Student: How does a binder grip a site that mixes a charged arginine, greasy side chains and exposed backbone? The target is Pseudomonas ThiS, a thiamine biosynthesis protein: MAVVHFPRQFMLYTDQHKTHEAEGLCVNDVLGNLTARFPALIGPVFSEDLHPLPFVGLFVNGMPVMSAQDRGRPLDSNAQLILINAVAGG

The starting nanobody is: EVQLVESGGGVVQPGGSLRLSCAASGFSISRAILYWYRQAAGIERELIASITVLGTAMYVDSVKGRFTISRDNSENTMYLQMNSLRAEDTGLYYCTAEEEEERGGYYYEVDEYWGQGTLVTVSS

Predicted complex (target, then binder):
């Protein structure tokens, strides 16, 4: 079970909470389950293939998630996924 | 002293419009993410609109297309233009500011400020 933390503005696309538990063995699984629960996140936050948009950074336990290999890496139990606003979009 | 002061609330008929203002003092909004919340009686506050430091606006579905959030950094003020108002829009409207610090290409929250609210009543 991973814990996903959003910037406050993404509460607009979920249930008005910043923090969500989601199951998954890797980042891709967690994001897949999370966006299945909150499909409004696809478009404004994630692309159709579950990549964060350029203005969104994704970190797992303090480490940036940049590549497909990072997104497939096994997660520990209670892994912390943090989405954060990036300065450079685009 | 940091303050956010909302104004522009009032009584309006369904289909009407109101413009809310949120004037900031004691800090600059230029590096803040700005938000509007509303709270109807007996319900928890709902985040309804946000505008980023760079001016990107986001909305909850129930107000999208009817409400417009904006910021005027030179006046240190943000706004909420509310059109096509409905009875369910009745509530206390709060502005908030989340002051950000840029580090390593990302924004991090430093401080958060809240206004006292302005009442909007939509009734015939």
């Amino acid at each position: 079970m991973a814990v996903v933390h959003f910037p406050r503005q993404f509460m607009l696309y979920t249930d008005q909470h910043k923090t969500h538990e989601a199951e998954g063995l890797c980042v891709n699984d967690v994001l897949g389950n999370l966006t299945a629960r909150f499909p409004a996140l696809i478009g404004p936050v994630f692309s159709e293939d579950l990549h964060p948009l350029p203005f969104v950074g994704l970190f797992v336990n303090g480490m940036p998630v940049m590549s497909a290999q990072d997104r497939g890496r096994p997660l520990d139990s209670n892994a912390q996924l943090i989405l954060i606003n990036a300065v450079a979009g685009g | 002293e940091v303050q956010l002061v909302e104004s522009g609330g009032g009584v309006v008929q369904p289909g009407g419009s109101l413009r809310l203002s949120c004037a900031a003092s004691g800090f600059s909004i230029s590096r803040a993410i700005l938000y509007w919340y509303r709270q109807a009686a007996g319900i928890e506050r709902e985040l309804i609109a946000s505008i980023t430091v760079l001016g990107t606006a986001m909305y909850v579905d129930s107000v999208k297309g009817r409400f417009t959030i904006s910021r005027d950094n030179s006046e240190n003020t943000m706004y909420l233009q509310m059109n096509s108002l409905r009875a369910e829009d009745t509530g206390l409207y709060y502005c908030t500011a989340e002051e950000e610090e840029e580090r390593g290409g990302y924004y991090y929250e430093v401080d958060e400020y809240w206004g006292q609210g302005t009442l909007v009543t939509v009734s015939s």

Tutor: It needs a suitable partner for each kind of chemistry. All structures and binding effects here are predictions, not measurements. Numbering is sequential along each chain.

Student: Binder Tyr107 lies against target Asn85, Ala86 and Val87, with a backbone hydrogen bond to Asn85. Rate Y107R as positive, negative or null for affinity.

Tutor: Negative, by prediction. No reliable pose emerges, so a need for the ring is only an inference.

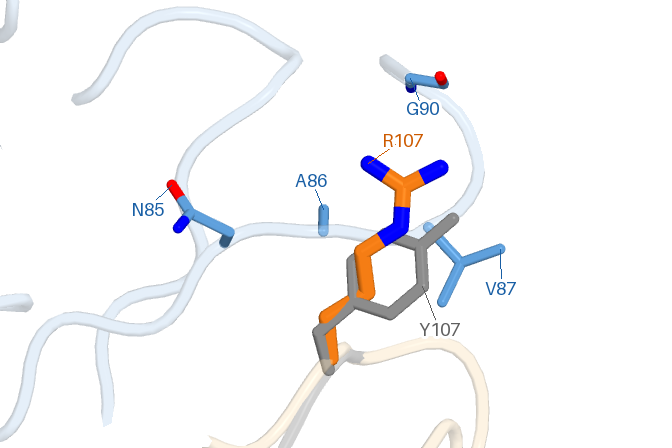
Y107R is shown by target Asn85, Ala86 and Val87, with the old side chain gray, the new orange and the target blue. These views use one predicted model apiece and draw its polar contacts as dashes; the discussion ignores those that don't recur across predictions.

Student: Binder Tyr35 touches target Arg8 and Gln9. Is binding diminished by Y35F?

Tutor: No, predicted binding is enhanced, making this our baseline, the design to beat. Phenylalanine keeps both contacts, perhaps avoiding the cost of burying a hydroxyl.

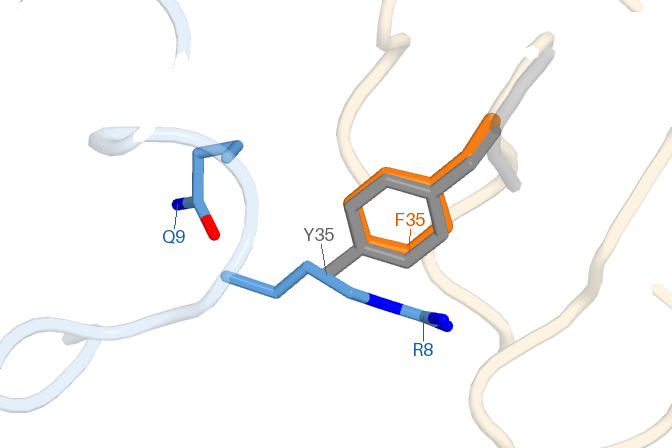
Y35F is shown with target Arg8 and Gln9.

Student: Binder Thr52 has no lasting contact, while Glu112 rests against target Arg8 in a salt bridge. After T52I+E112D, does the binder attach better?

Tutor: Yes, in the model, and both replacements carry forward. Ile52 reaches target Gln9 and Phe55, while Asp112 keeps just the bridge. Added hydrophobic contact may help, though this trial cannot apportion credit.

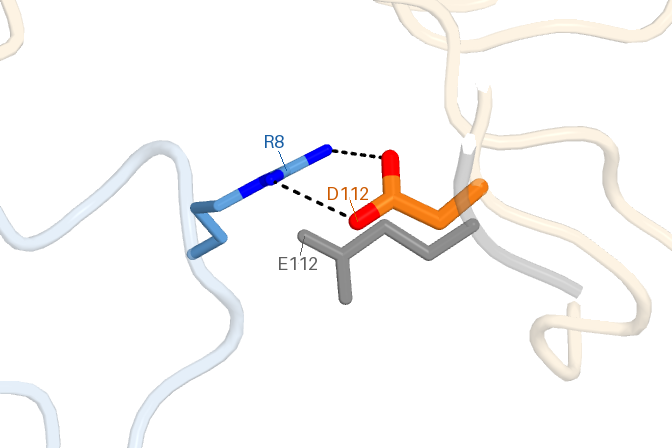
E112D is shown with target Arg8.

Student: Binder Ile33 grazes target Gln9 and Asn85, and Tyr107 covers target Asn85 through Val87. Does I33Q+Y107T at least match the baseline?

Tutor: No, it is predicted to fall far short. Gln33 grazes the same residues. Thr107 keeps the backbone bond but nestles only against Val87, so reduced coverage may contribute.

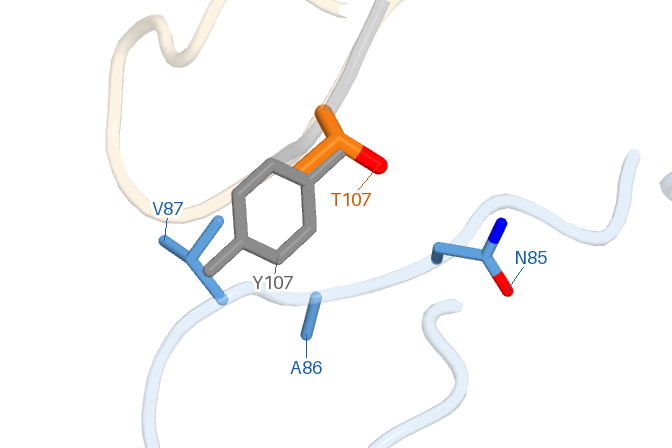
Y107T is shown with target Asn85, Ala86 and Val87.

Student: Binder Glu98 forms a salt bridge with target Arg8, and Tyr106 sits on target Phe59, Ile84 and Ala86. How does E98W+Y106W affect the bound state?

Tutor: The modelled complex is greatly destabilised, with no dependable pose. Lost charge or added bulk could be responsible.

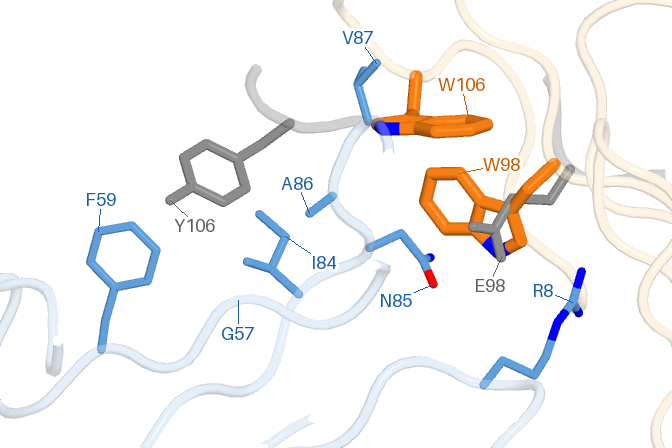
E98W+Y106W is overlaid on the earlier pose, near target Arg8, Phe59 and Ile84.

Student: Binder Gly105 shares a backbone hydrogen bond with target Val87. How would you rate G105L for affinity?

Tutor: Strongly negative, by prediction. The binder cannot be placed with confidence. Glycine's small size or flexibility may let this loop, CDR3, approach the target's backbone.

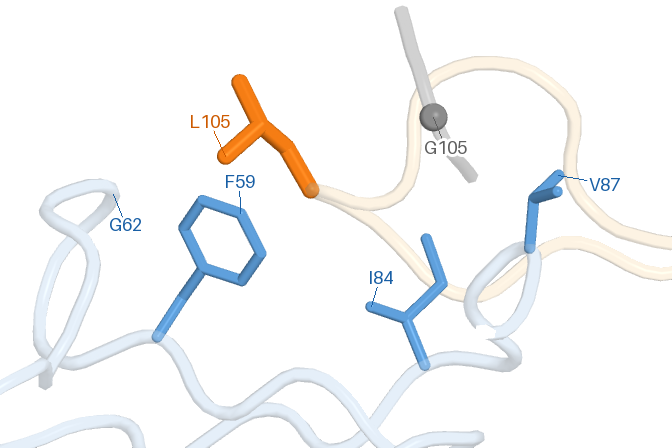
G105L is overlaid on the earlier pose, near target Phe59, Ile84 and Val87.

Student: Binder Thr56, in CDR2, makes no consistent contact. Does T56I diminish binding?

Tutor: No, computed binding is enhanced, and this becomes the baseline. Ile56 meets target Phe55, probably extending the hydrophobic patch around that ring.

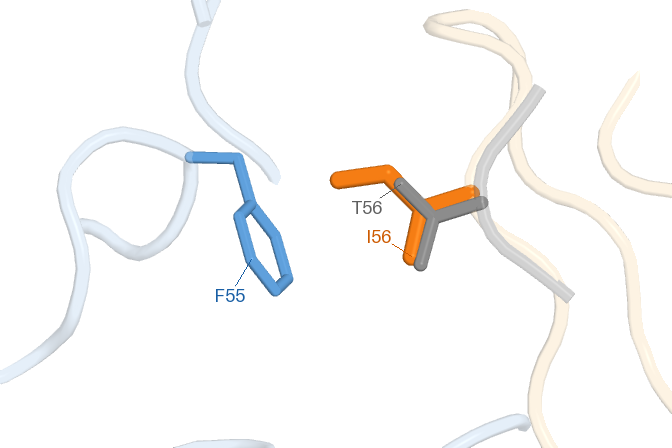
T56I is shown with target Phe55.

Student: Binder Asp112 forms a salt bridge with target Arg8. Does reverting with D112E improve attachment?

Tutor: No, expected attachment is about as before, so Asp112 stays. Glutamate keeps the bridge and adds packing, but either acid seems adequate. That suggests Ile52 drove the earlier paired gain.

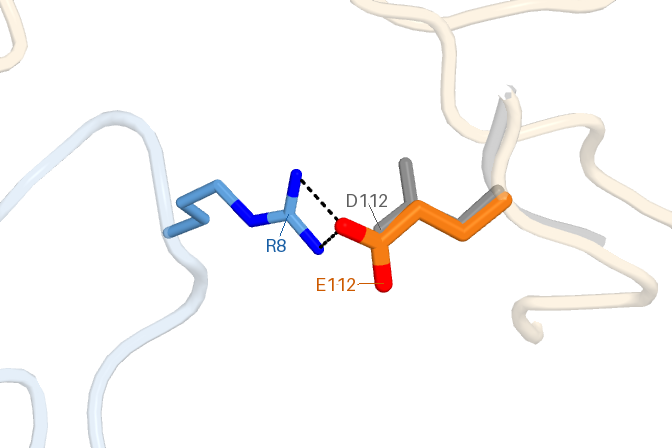
D112E is shown with target Arg8.

Student: Binder Ser50 touches target Gln9. I need something as good as the baseline. Does S50A clear that bar?

Tutor: Yes, it roughly matches it in the predictions, though Ser50 stays. Alanine also touches Gln9, so the hydroxyl looks dispensable.

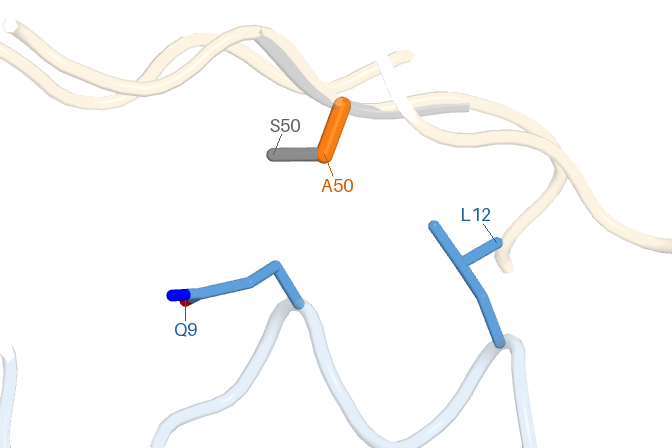
S50A is shown with target Gln9 and Leu12.

Student: Binder Tyr106 covers target Phe59, Ile84 and Ala86, and Tyr108 also meets Ile84. How would you characterise Y106H+Y108N?

Tutor: The computed bound state is greatly destabilised. His106 finds no stable partner, Asn108 merely brushes target Lys18, and both neighbouring backbone bonds disappear. The tyrosines may together anchor the loop on this hydrophobic surface.

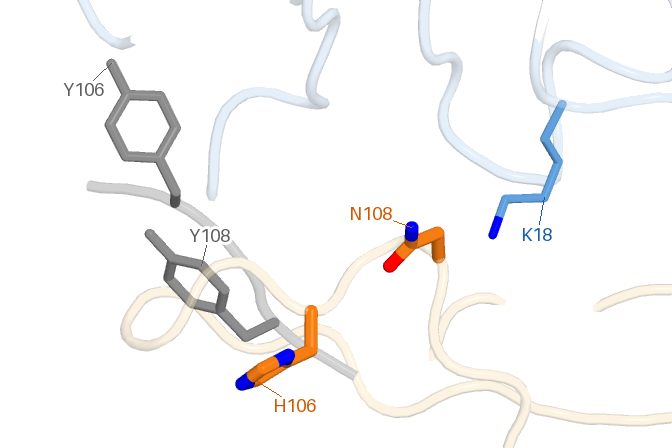
Y106H+Y108N is shown near target Lys18, with the old binder overlaid on the new pose.

Student: Binder Gly105 and Tyr107 bond to the backbone of target Val87 and Asn85, respectively. Rate G105V+Y107L for affinity.

Tutor: Strongly negative, the model says. The pose shifts, neither new residue holds a contact, and binder Tyr106 leaves target Phe59 and Ile84. The loop's contacts appear interdependent.

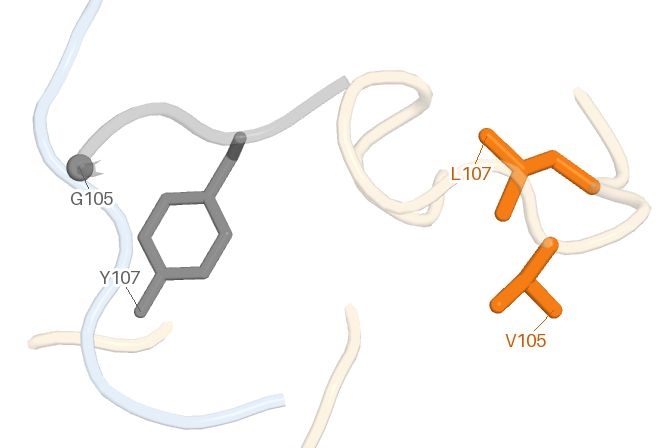
G105V+Y107L is shown with the old binder overlaid on the new pose.

Student: Binder Phe35 touches target Arg8 and Gln9, while Thr96 only skims Arg8. Is binding diminished by F35E+T96E?

Tutor: Yes, predicted binding drops sharply. Binder Glu96 and Glu109 gain salt bridges to Arg8, but Glu35 loses Gln9. Extra bridges may not repay losing a ring and crowding acids together.

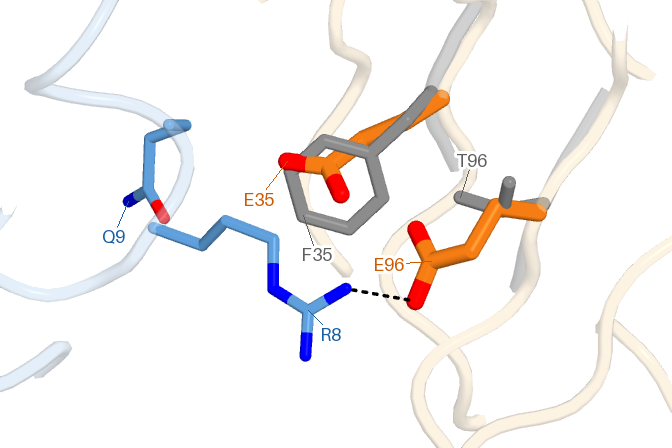
F35E+T96E is shown with target Arg8 and Gln9.

Student: Binder Ser50 meets target Gln9, and Tyr107 lies along target Asn85 through Val87. Does S50V+Y107N attach better?

Tutor: No, it is expected to attach far less well. No trustworthy pose explains why, although every trial replacing Tyr107 has fared worse.

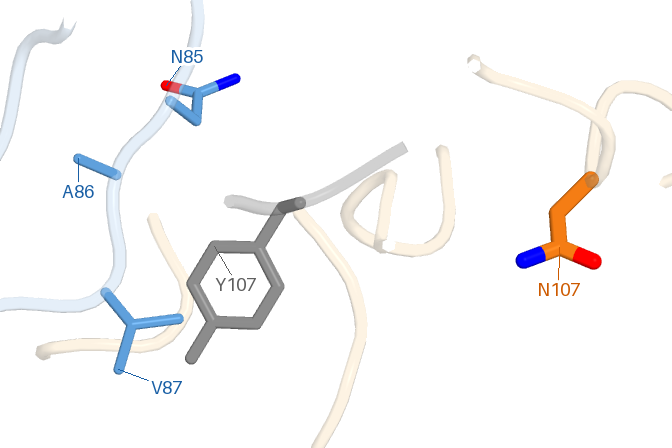
Y107N is overlaid on the earlier pose, near target Asn85, Ala86 and Val87.

Student: Binder Asp112 pairs with target Arg8. Does D112K at least equal the baseline?

Tutor: No, its predicted binding falls far short. Lys112 has no settled contact, plausibly because attraction to the arginine becomes repulsion.

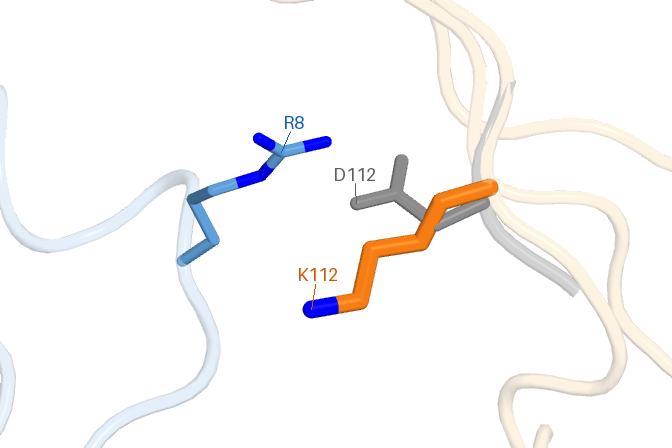
D112K is shown with target Arg8.

Student: Binder Phe35 contacts target Arg8 and Gln9, and Ile56 contacts target Phe55. What does F35Y+I56Y do to the bound state?

Tutor: It is greatly destabilised in the model. Both tyrosines keep those partners, so contacts don't explain it. The earlier preference for Phe35 suggests the restored hydroxyl contributes.

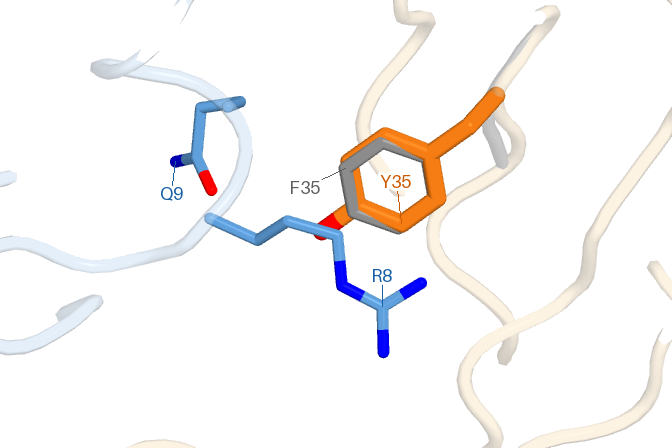
F35Y is shown with target Arg8 and Gln9.

Student: Binder Met58 touches target Gln9, Phe10, Tyr13 and Phe55, while Tyr106 covers target Phe59, Ile84 and Ala86. Rate M58I+Y106W for affinity.

Tutor: Strongly negative, as computed. Ile58 trades target Phe10 and Phe55 for Leu12. Trp106 touches more residues, but binder Tyr107 loses its packing against target Asn85. Either replacement could spoil the fit.

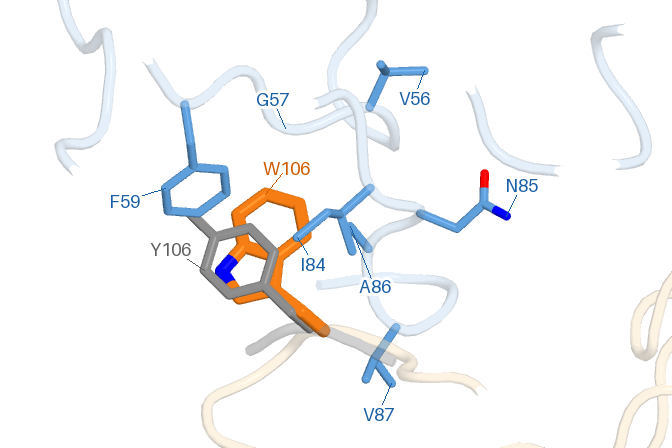
Y106W is shown with target Phe59, Ile84, Asn85 and Ala86.

Student: Which design comes out best?

Tutor: The one carrying Y35F+T52I+T56I+E112D, predicted to bind far better than the start, with a confidently modelled interface: EVQLVESGGGVVQPGGSLRLSCAASGFSISRAILFWYRQAAGIERELIASIIVLGIAMYVDSVKGRFTISRDNSENTMYLQMNSLRAEDTGLYYCTAEEEEERGGYYYEVDDYWGQGTLVTVSS

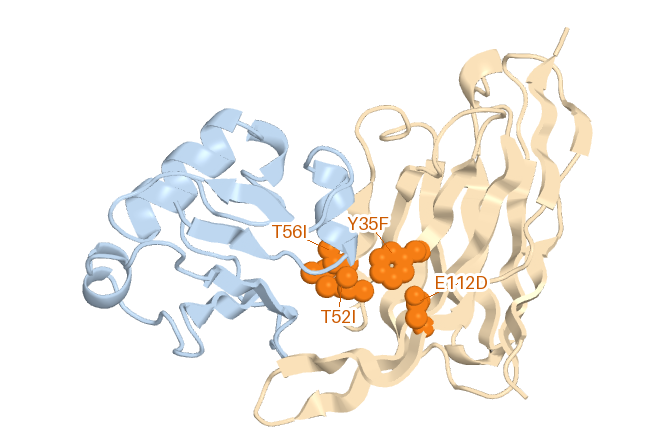
The final complex shows the target in pale blue, the binder in pale orange and changed side chains as orange spheres.

Student: So what does this target want?

Tutor: Around target Arg8, the predictions favor binder Phe35 and either acid at 112, with Glu98 supplying another salt bridge. Around target Phe55, they favor hydrophobic Ile52 and Ile56 alongside the binder's Met58. Position 50 accepts serine or alanine. In CDR3, they favor keeping Gly105 and Tyr107, which pair with the target's backbone, and Tyr106 and Tyr108, which cover target Ile84.

They argue against bulk at binder position 105, replacing Tyr107, or positive charge at 112. Changes at 58, 98, 106 and 108, and extra acids near target Arg8, also look risky, though that evidence comes only from paired replacements.